# Substitutions in a minibinder against a Synechococcales nucleotidyltransferase domain

A phenylalanine on a target helix, surrounded by binder side chains, marked one end of the site. The target was a nucleotidyltransferase domain-containing protein from Synechococcales, and the starting design was a 67-residue minibinder.

Target sequence: MTPVTTPNAASDPAAIGEAELRAMAAAIRAEIPDAEVRLFGSRARGEARPDSDVDLLITAPDAWLAQQDRFALLGRLWRRLAHHLVPVDLLLYSRSQVEERSGWRDHVITRACREGQLLDGQP

Starting design: PDEELTRRVRAVVADPGLDPNQVVDAAAEAFGDYGAQVDQTDETLGLVRRLWGEVYRRAVAIERAAQ

Predicted structure:
Amino acid sequence: MTPVTTPNAASDPAAIGEAELRAMAAAIRAEIPDAEVRLFGSRARGEARPDSDVDLLITAPDAWLAQQDRFALLGRLWRRLAHHLVPVDLLLYSRSQVEERSGWRDHVITRACREGQLLDGQP
Amino acid sequence: PDEELTRRVRAVVADPGLDPNQVVDAAAEAFGDYGAQVDQTDETLGLVRRLWGEVYRRAVAIERAAQ
């Protein structure tokens, strides 16, 4: 049985499941070594609508990210994820930036850390 | 620079002559030019993130209409 599963459900954004989210995280980790990928926003809160974005916080190693053009990297990631046919919102920060900002009030990283679900490192 | 980026990206999004790859490539060029002008702060990354959302939705809409 192929669990492919298919992104057929991805034509209905409300039907996007954990397996597809983990596939997105895996694709991101293929581009960014040791990345942590965390789902946040309405989908993480269980409040997603059919047209809700998939909101992902990507935490990359400091030294690696310092060598990158983050705007260009985000563009490549969006292109890589386009076949899921759901809008994906990618936040890309270093581990130090995430750790520092996870305690700030009213920051998107703070919300992502508070409400987010880690999509990598799961058993 | 923020207003100019926004105007430039939205012109790309609104251009009926671009296919999905061209939309993404033109926006990426605008983001690269913007990045050369500004530091990557929470504010500039936030703007870029939101505008990529517009680009992505446009590219998907074109792809679906063509498929």

That phenylalanine, F71, met the binder's Y34, Q40, L45 and V48. From there, binder helix 3 ran past target W78 to the loop spanning L85 to P87, while helix 2 faced target R79. All structures and outcomes here were predicted by computation, and none was checked by experiment. Each round modified the current lead, initially the starting design.

## D to G at position 42

Binder D42, in helix 3, formed a salt bridge with target R101. With glycine there, computed binding went down, and the starting design was retained. The variant could not be placed reliably on the target. Glycine removes the charge and tends to loosen helices, and either effect may have contributed.

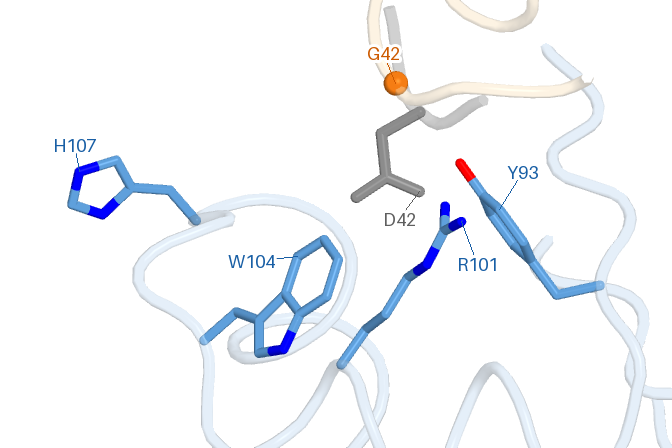
D to G at position 42, with the old side chain in gray, the new residue in orange and target Y93, R101, W104 and H107 in blue. Only one of the repeated predictions is pictured each time, with dashes for its possible hydrogen bonds; the text follows the consensus of the predictions, so the two can differ.

## W to Y at position 52

Binder W52, midway along helix 3, rested against target G75 and W78. Tyrosine left the score essentially level and was not adopted. It touched the same residues, although binder R64 lost its hydrogen bond to the target L85 backbone. A smaller aromatic ring apparently covered this surface adequately.

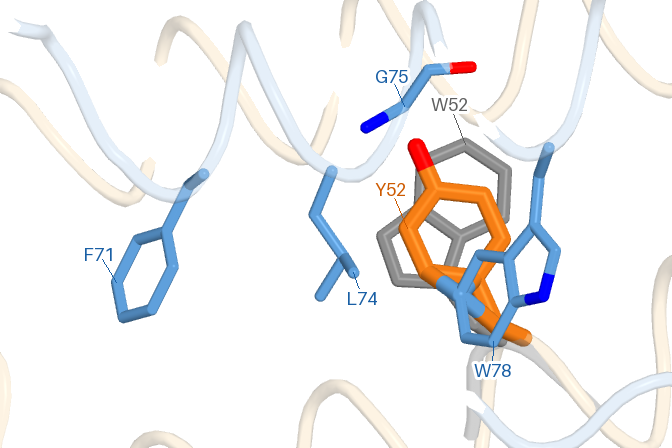
W to Y at position 52, beside target F71, L74, G75 and W78.

## D to E at position 42

This round lengthened binder D42, the partner of target R101, by a methylene group. The variant was superior by the score and became the current lead. E42 kept the salt bridge and added a hydrogen bond to target Q97, while binder Y56 stopped packing against target V86. The longer acid probably reached this polar patch more comfortably.

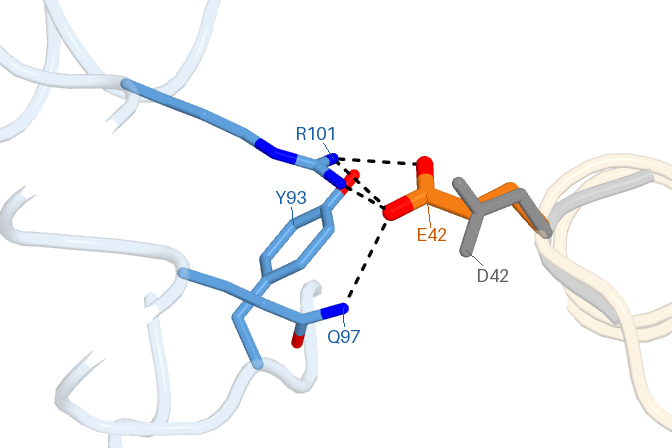
D to E at position 42 near target Y93, Q97 and R101, with the old binder superimposed on the new pose.

## W to L at position 52

Leucine replaced binder W52, whose ring lay over target G75 and W78. Computed binding fell, so tryptophan stayed. L52 contacted target L74 and W78 but no longer G75. Since tyrosine had been tolerated, the shallow surface over this glycine seemed to suit a broad, flat ring better than a branched aliphatic group.

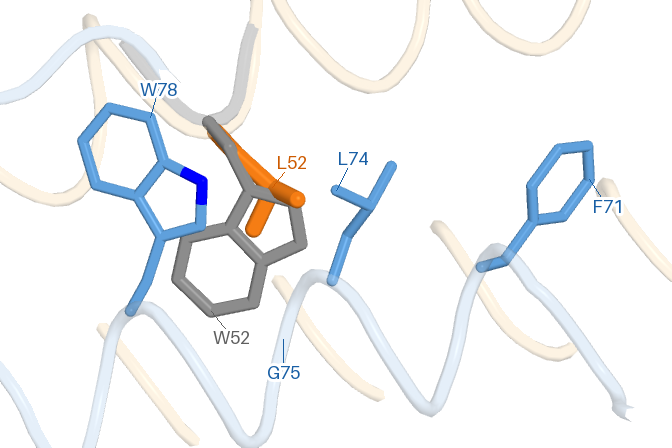
W to L at position 52, with target F71, L74, G75 and W78.

## E to M at position 63

Binder E63, late in helix 3, leaned on target L85. Substituting methionine made no appreciable difference to computed binding, and the current lead stood. M63 reached target A82 as well as L85, but extra nonpolar contact at this edge appeared to be worth little.

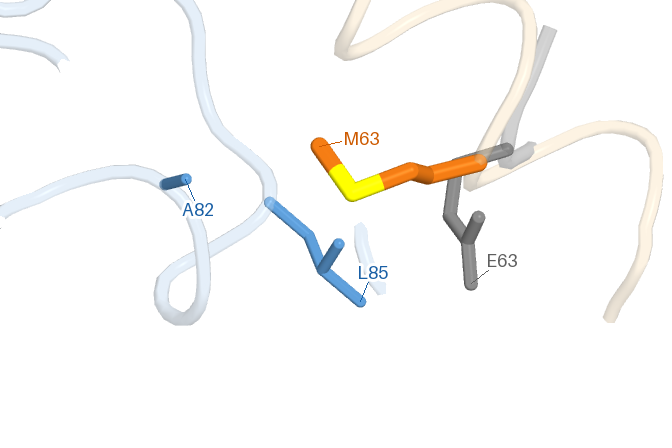
E to M at position 63, next to target A82 and L85.

## L to W at position 45

Binder L45 in helix 3 sat against target R70 and F71. The tryptophan variant proved inferior by the score and was set aside. W45 kept those partners, reached target L74 and L92, and hydrogen-bonded to the L92 backbone, but binder V38 lost contact with F71. The large ring may have disturbed the fit around F71 enough to outweigh its new contacts.

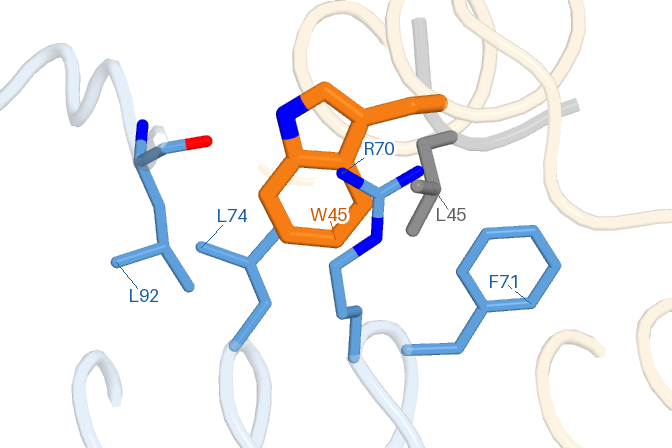
L to W at position 45, among target R70, F71, L74 and L92.

## Q to W at position 40 and G to K at position 53

Tryptophan replaced binder Q40, a loop residue that hydrogen-bonded to target D69 and R70 and lay against D69 and F71. Lysine also replaced G53 in helix 3, which only grazed target W78. Computed binding dropped sharply, and neither substitution was kept.

No dependable pose emerged. Lost glutamine hydrogen bonds or a charge crowded against W78 could have been responsible, but the round did not separate the two.

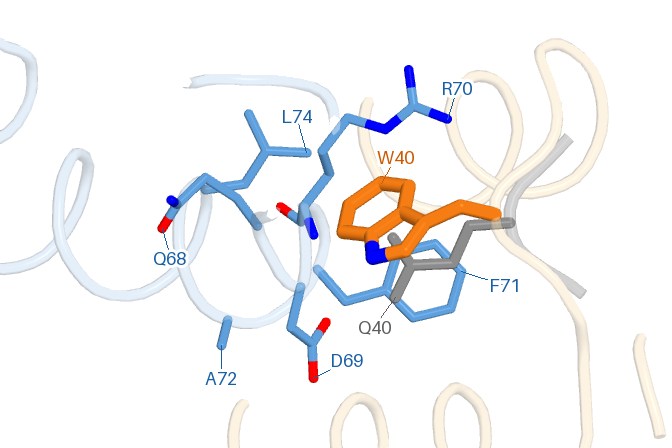
Q to W at position 40 near target D69, R70 and F71, with the variant superimposed on the earlier design's pose.

## L to K at position 45 and R to G at position 64

Binder L45, which touched target R70 and F71, became lysine, and R64, which hydrogen-bonded to the target L85 backbone, became glycine. By the score, the pair was far inferior and was dropped. Its placement on the target was uncertain. Lysine plausibly put an unwelcome positive charge beside R70, while glycine may have freed the other end of helix 3.

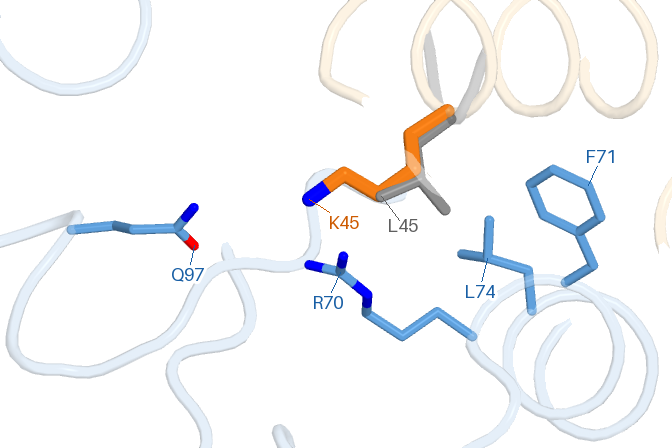
L to K at position 45 near target R70, F71, L74 and Q97, with the variant overlaid on the earlier design's pose.

## Q to V at position 67

The binder's C-terminal Q67 made only glancing contact with target L85. Valine lowered computed binding, leaving the current lead in place. V67 had no persistent partner on the target, and so small a change in contacts did not explain the result.

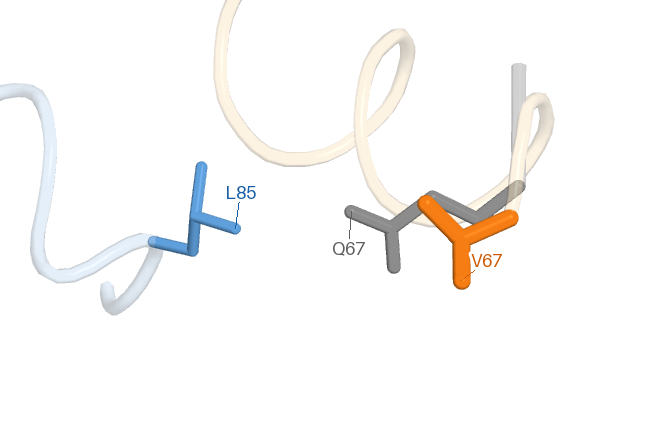
Q to V at position 67, shown with target L85.

## L to P at position 45

Proline took the place of binder L45 against target R70 and F71. This design was inferior by the score, and leucine was retained. P45 touched only F71, and the binder shifted: E42 gained a backbone hydrogen bond to target R70 and packing against Q97, E43 met target Y93, and R64 lost its bond to target L85. Proline may have altered the start of helix 3 while filling less space than leucine.

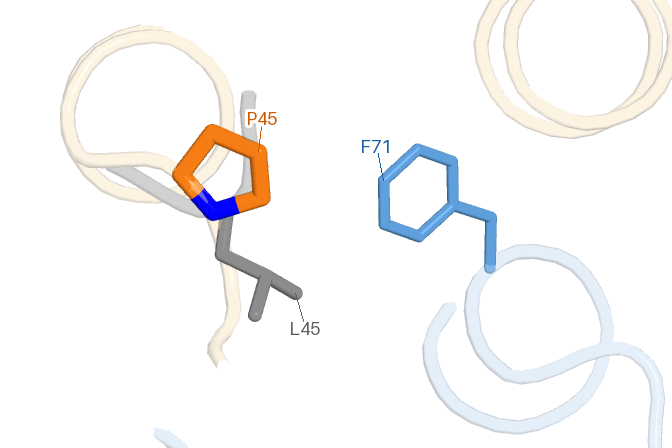
L to P at position 45 beside target F71, with the old binder overlaid on the new pose.

## Y to V at position 34 and Q to S at position 40

Binder Y34 in helix 2 and Q40 both bordered target F71, and Q40 also hydrogen-bonded to D69 and R70. When they were shortened to valine and serine, respectively, computed binding went down steeply, and the pair was rejected. The model gave no trustworthy pose. Trimming both side chains probably left F71 poorly enclosed, although their separate effects were unknown.

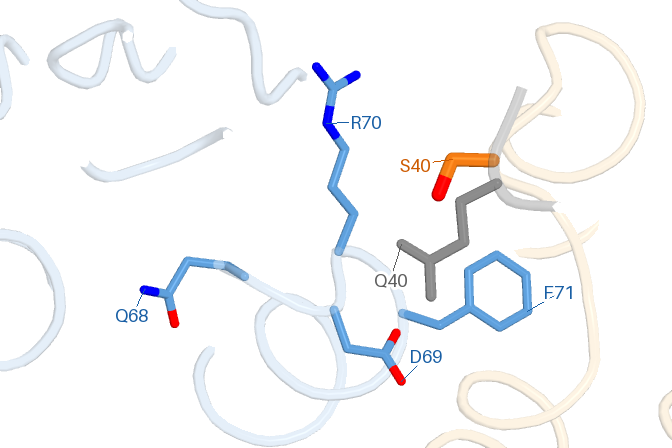
Q to S at position 40, with target Q68, D69, R70 and F71.

## V to W at position 24 and F to V at position 31

In binder helix 2, V24 lay against target R79, and F31 just brushed target F71. They became tryptophan and valine, respectively. The result was far superior by the score, and both substitutions joined E42 in the current lead.

W24 covered target W78 as well as R79, and V31 settled against F71. Elsewhere, binder N21 gained a hydrogen bond to R79, T44 met F71, and R49 met target L74. The indole may have filled open space while valine allowed a closer fit around F71, but neither was tested alone.

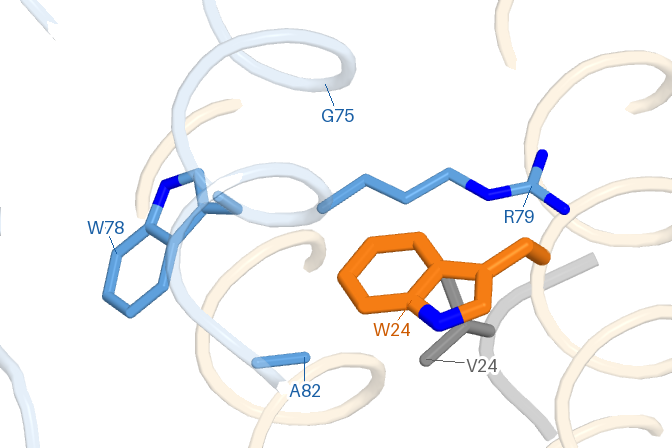
V to W at position 24, facing target G75, W78, R79 and A82.

## W to Y at position 24 and Q to W at position 40

Tyrosine replaced binder W24, which spanned target W78 and R79, and tryptophan replaced Q40, which engaged target D69, R70 and F71. Computed binding declined greatly, so the current lead was unchanged.

Y24 touched target R79 and A82 but not W78. W40 lay against R70 and F71 without the former hydrogen bonds. Binder R49 and Y56 also lost bonds to the backbones of target L90 and L81, respectively. Both substitutions could have contributed.

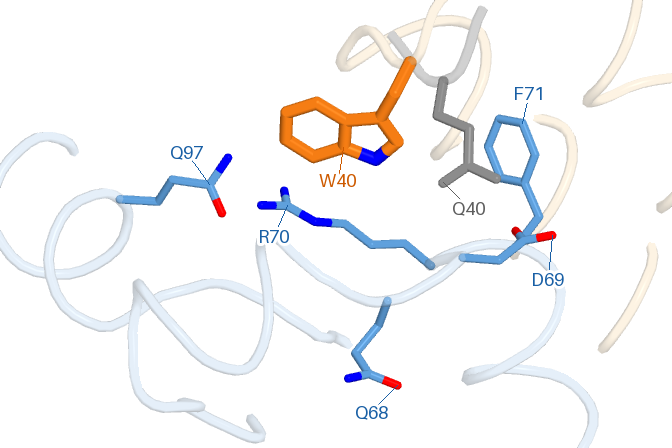
Q to W at position 40, near target D69, R70, F71 and Q97.

## Y to V at position 34 and Y to I at position 56

Binder Y34, a neighbor of target F71, became valine, and Y56 became isoleucine. Y56 had projected from helix 3 among target W78, L81, A82, P87 and V88, hydrogen-bonding to the L81 and V86 backbones. The variant was markedly inferior by the score and was not kept.

V34 made no lasting target contact, and I56 retained only W78 and V88. The shorter side chains probably lacked the reach of tyrosine, and isoleucine had no hydroxyl to offer the target backbone. Their shares of the loss were unresolved.

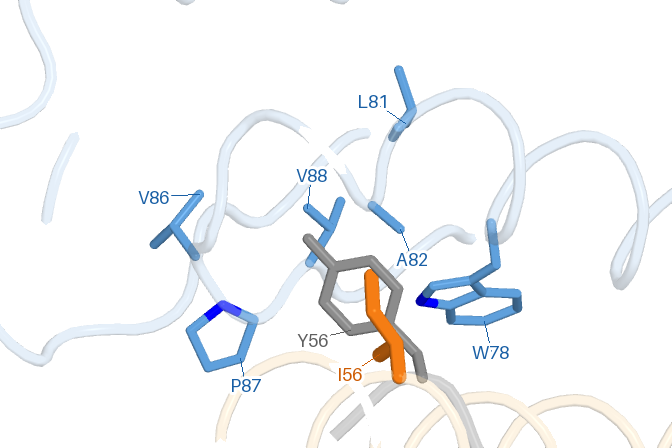
Y to I at position 56, among target W78, L81, A82, V86, P87 and V88.

## W to E at position 24 and Q to R at position 40

This round put glutamate in place of binder W24, over target W78 and R79, and arginine in place of Q40, beside target D69, R70 and F71. A large fall in computed binding followed, and the current lead held.

E24 formed a salt bridge with R79, and R40 formed one with D69. However, position 24 no longer touched W78, position 40 lost its hydrogen bonds to R70, and binder N21 lost its bond to R79. Charge pairing apparently could not compensate, perhaps because water competes for surface charges.

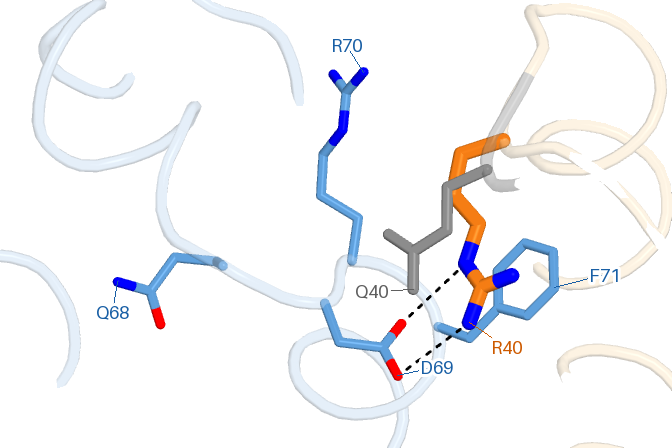
Q to R at position 40, alongside target Q68, D69, R70 and F71.

## G to W at position 53

Binder G53, which scarcely reached target W78, was enlarged to tryptophan. Computed binding stayed about the same, and glycine remained. W53 lay against target W78 and D89, and binder R49 also met W78, but Y56 lost its hydrogen bond to the target L81 backbone. The gains and the loss may have canceled out.

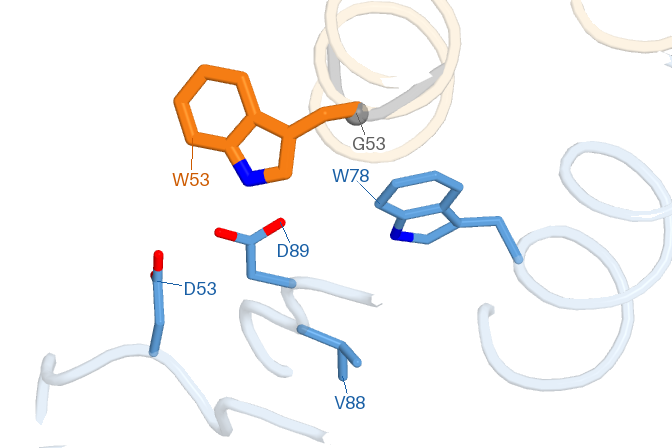
G to W at binder position 53, with the target's D53, W78, V88 and D89.

## V to L at position 48

Binder V48 in helix 3 contacted target F71. The leucine variant was comparable by the score and was not carried forward. L48 still touched F71, while binder R49 lost its contact with target L74 and its bond to the L90 backbone. Either aliphatic side chain seemed sufficient here.

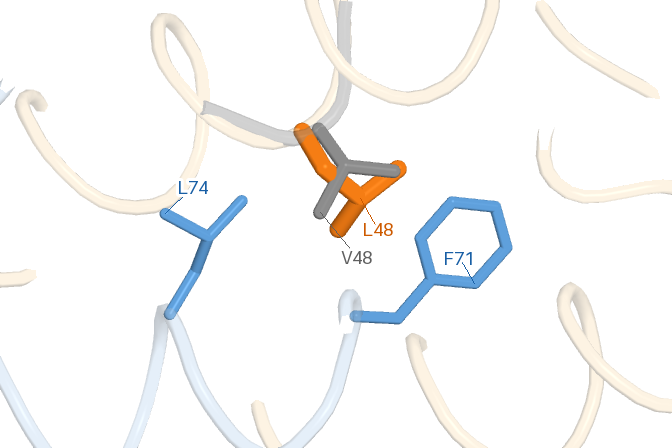
V to L at position 48, beside target F71 and L74.

## The resulting design and the target's preferences

The best design combined V to W at position 24, F to V at position 31 and D to E at position 42. It was far superior to the start by the score, and its interface was predicted with confidence.

Final sequence: PDEELTRRVRAVVADPGLDPNQVWDAAAEAVGDYGAQVDQTEETLGLVRRLWGEVYRRAVAIERAAQ

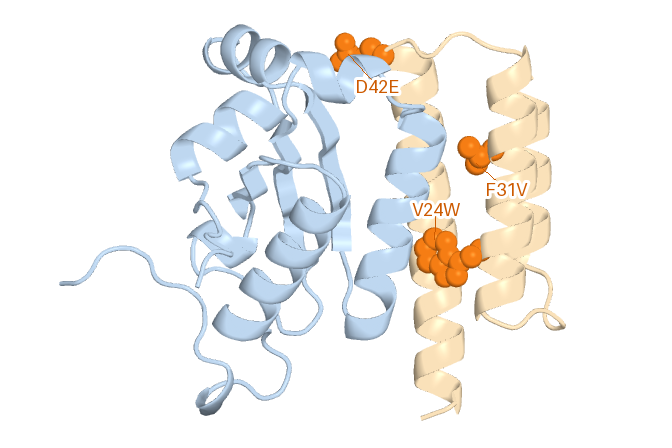
The whole final complex, with the target in pale blue, the binder in pale orange and side chains that differ from the start as orange spheres.

The predictions favored a close, largely nonpolar enclosure of target F71, built from binder V31, Y34, V38, T44, L45 and V48. Leucine suited position 45 better than tryptophan or proline, whereas position 48 accepted valine or leucine. Around target W78, they favored aromatic side chains: tryptophan at binder position 24, introduced together with V31; tryptophan or tyrosine at 52; and tyrosine at 56, which combined packing with hydrogen bonds to the target backbone.

Polar residues bordered these patches. Binder Q40 hydrogen-bonded to target D69 and R70, while binder D25, E42 and R49 paired with target R79, R101 and D89, respectively. Glutamate was preferred to aspartate at position 42.

The predictions argued against glycine at 42, leucine at 52 and, for unclear reasons, valine at 67. Every variant that replaced W24, Y34, Q40 or Y56 fared much worse, as did K45 with G64, although all of that evidence came from paired substitutions. Added contact at positions 53 and 63 brought no clear benefit. Overall, the predictions favored broader coverage of target F71 and W78 with the surrounding hydrogen bonds left intact.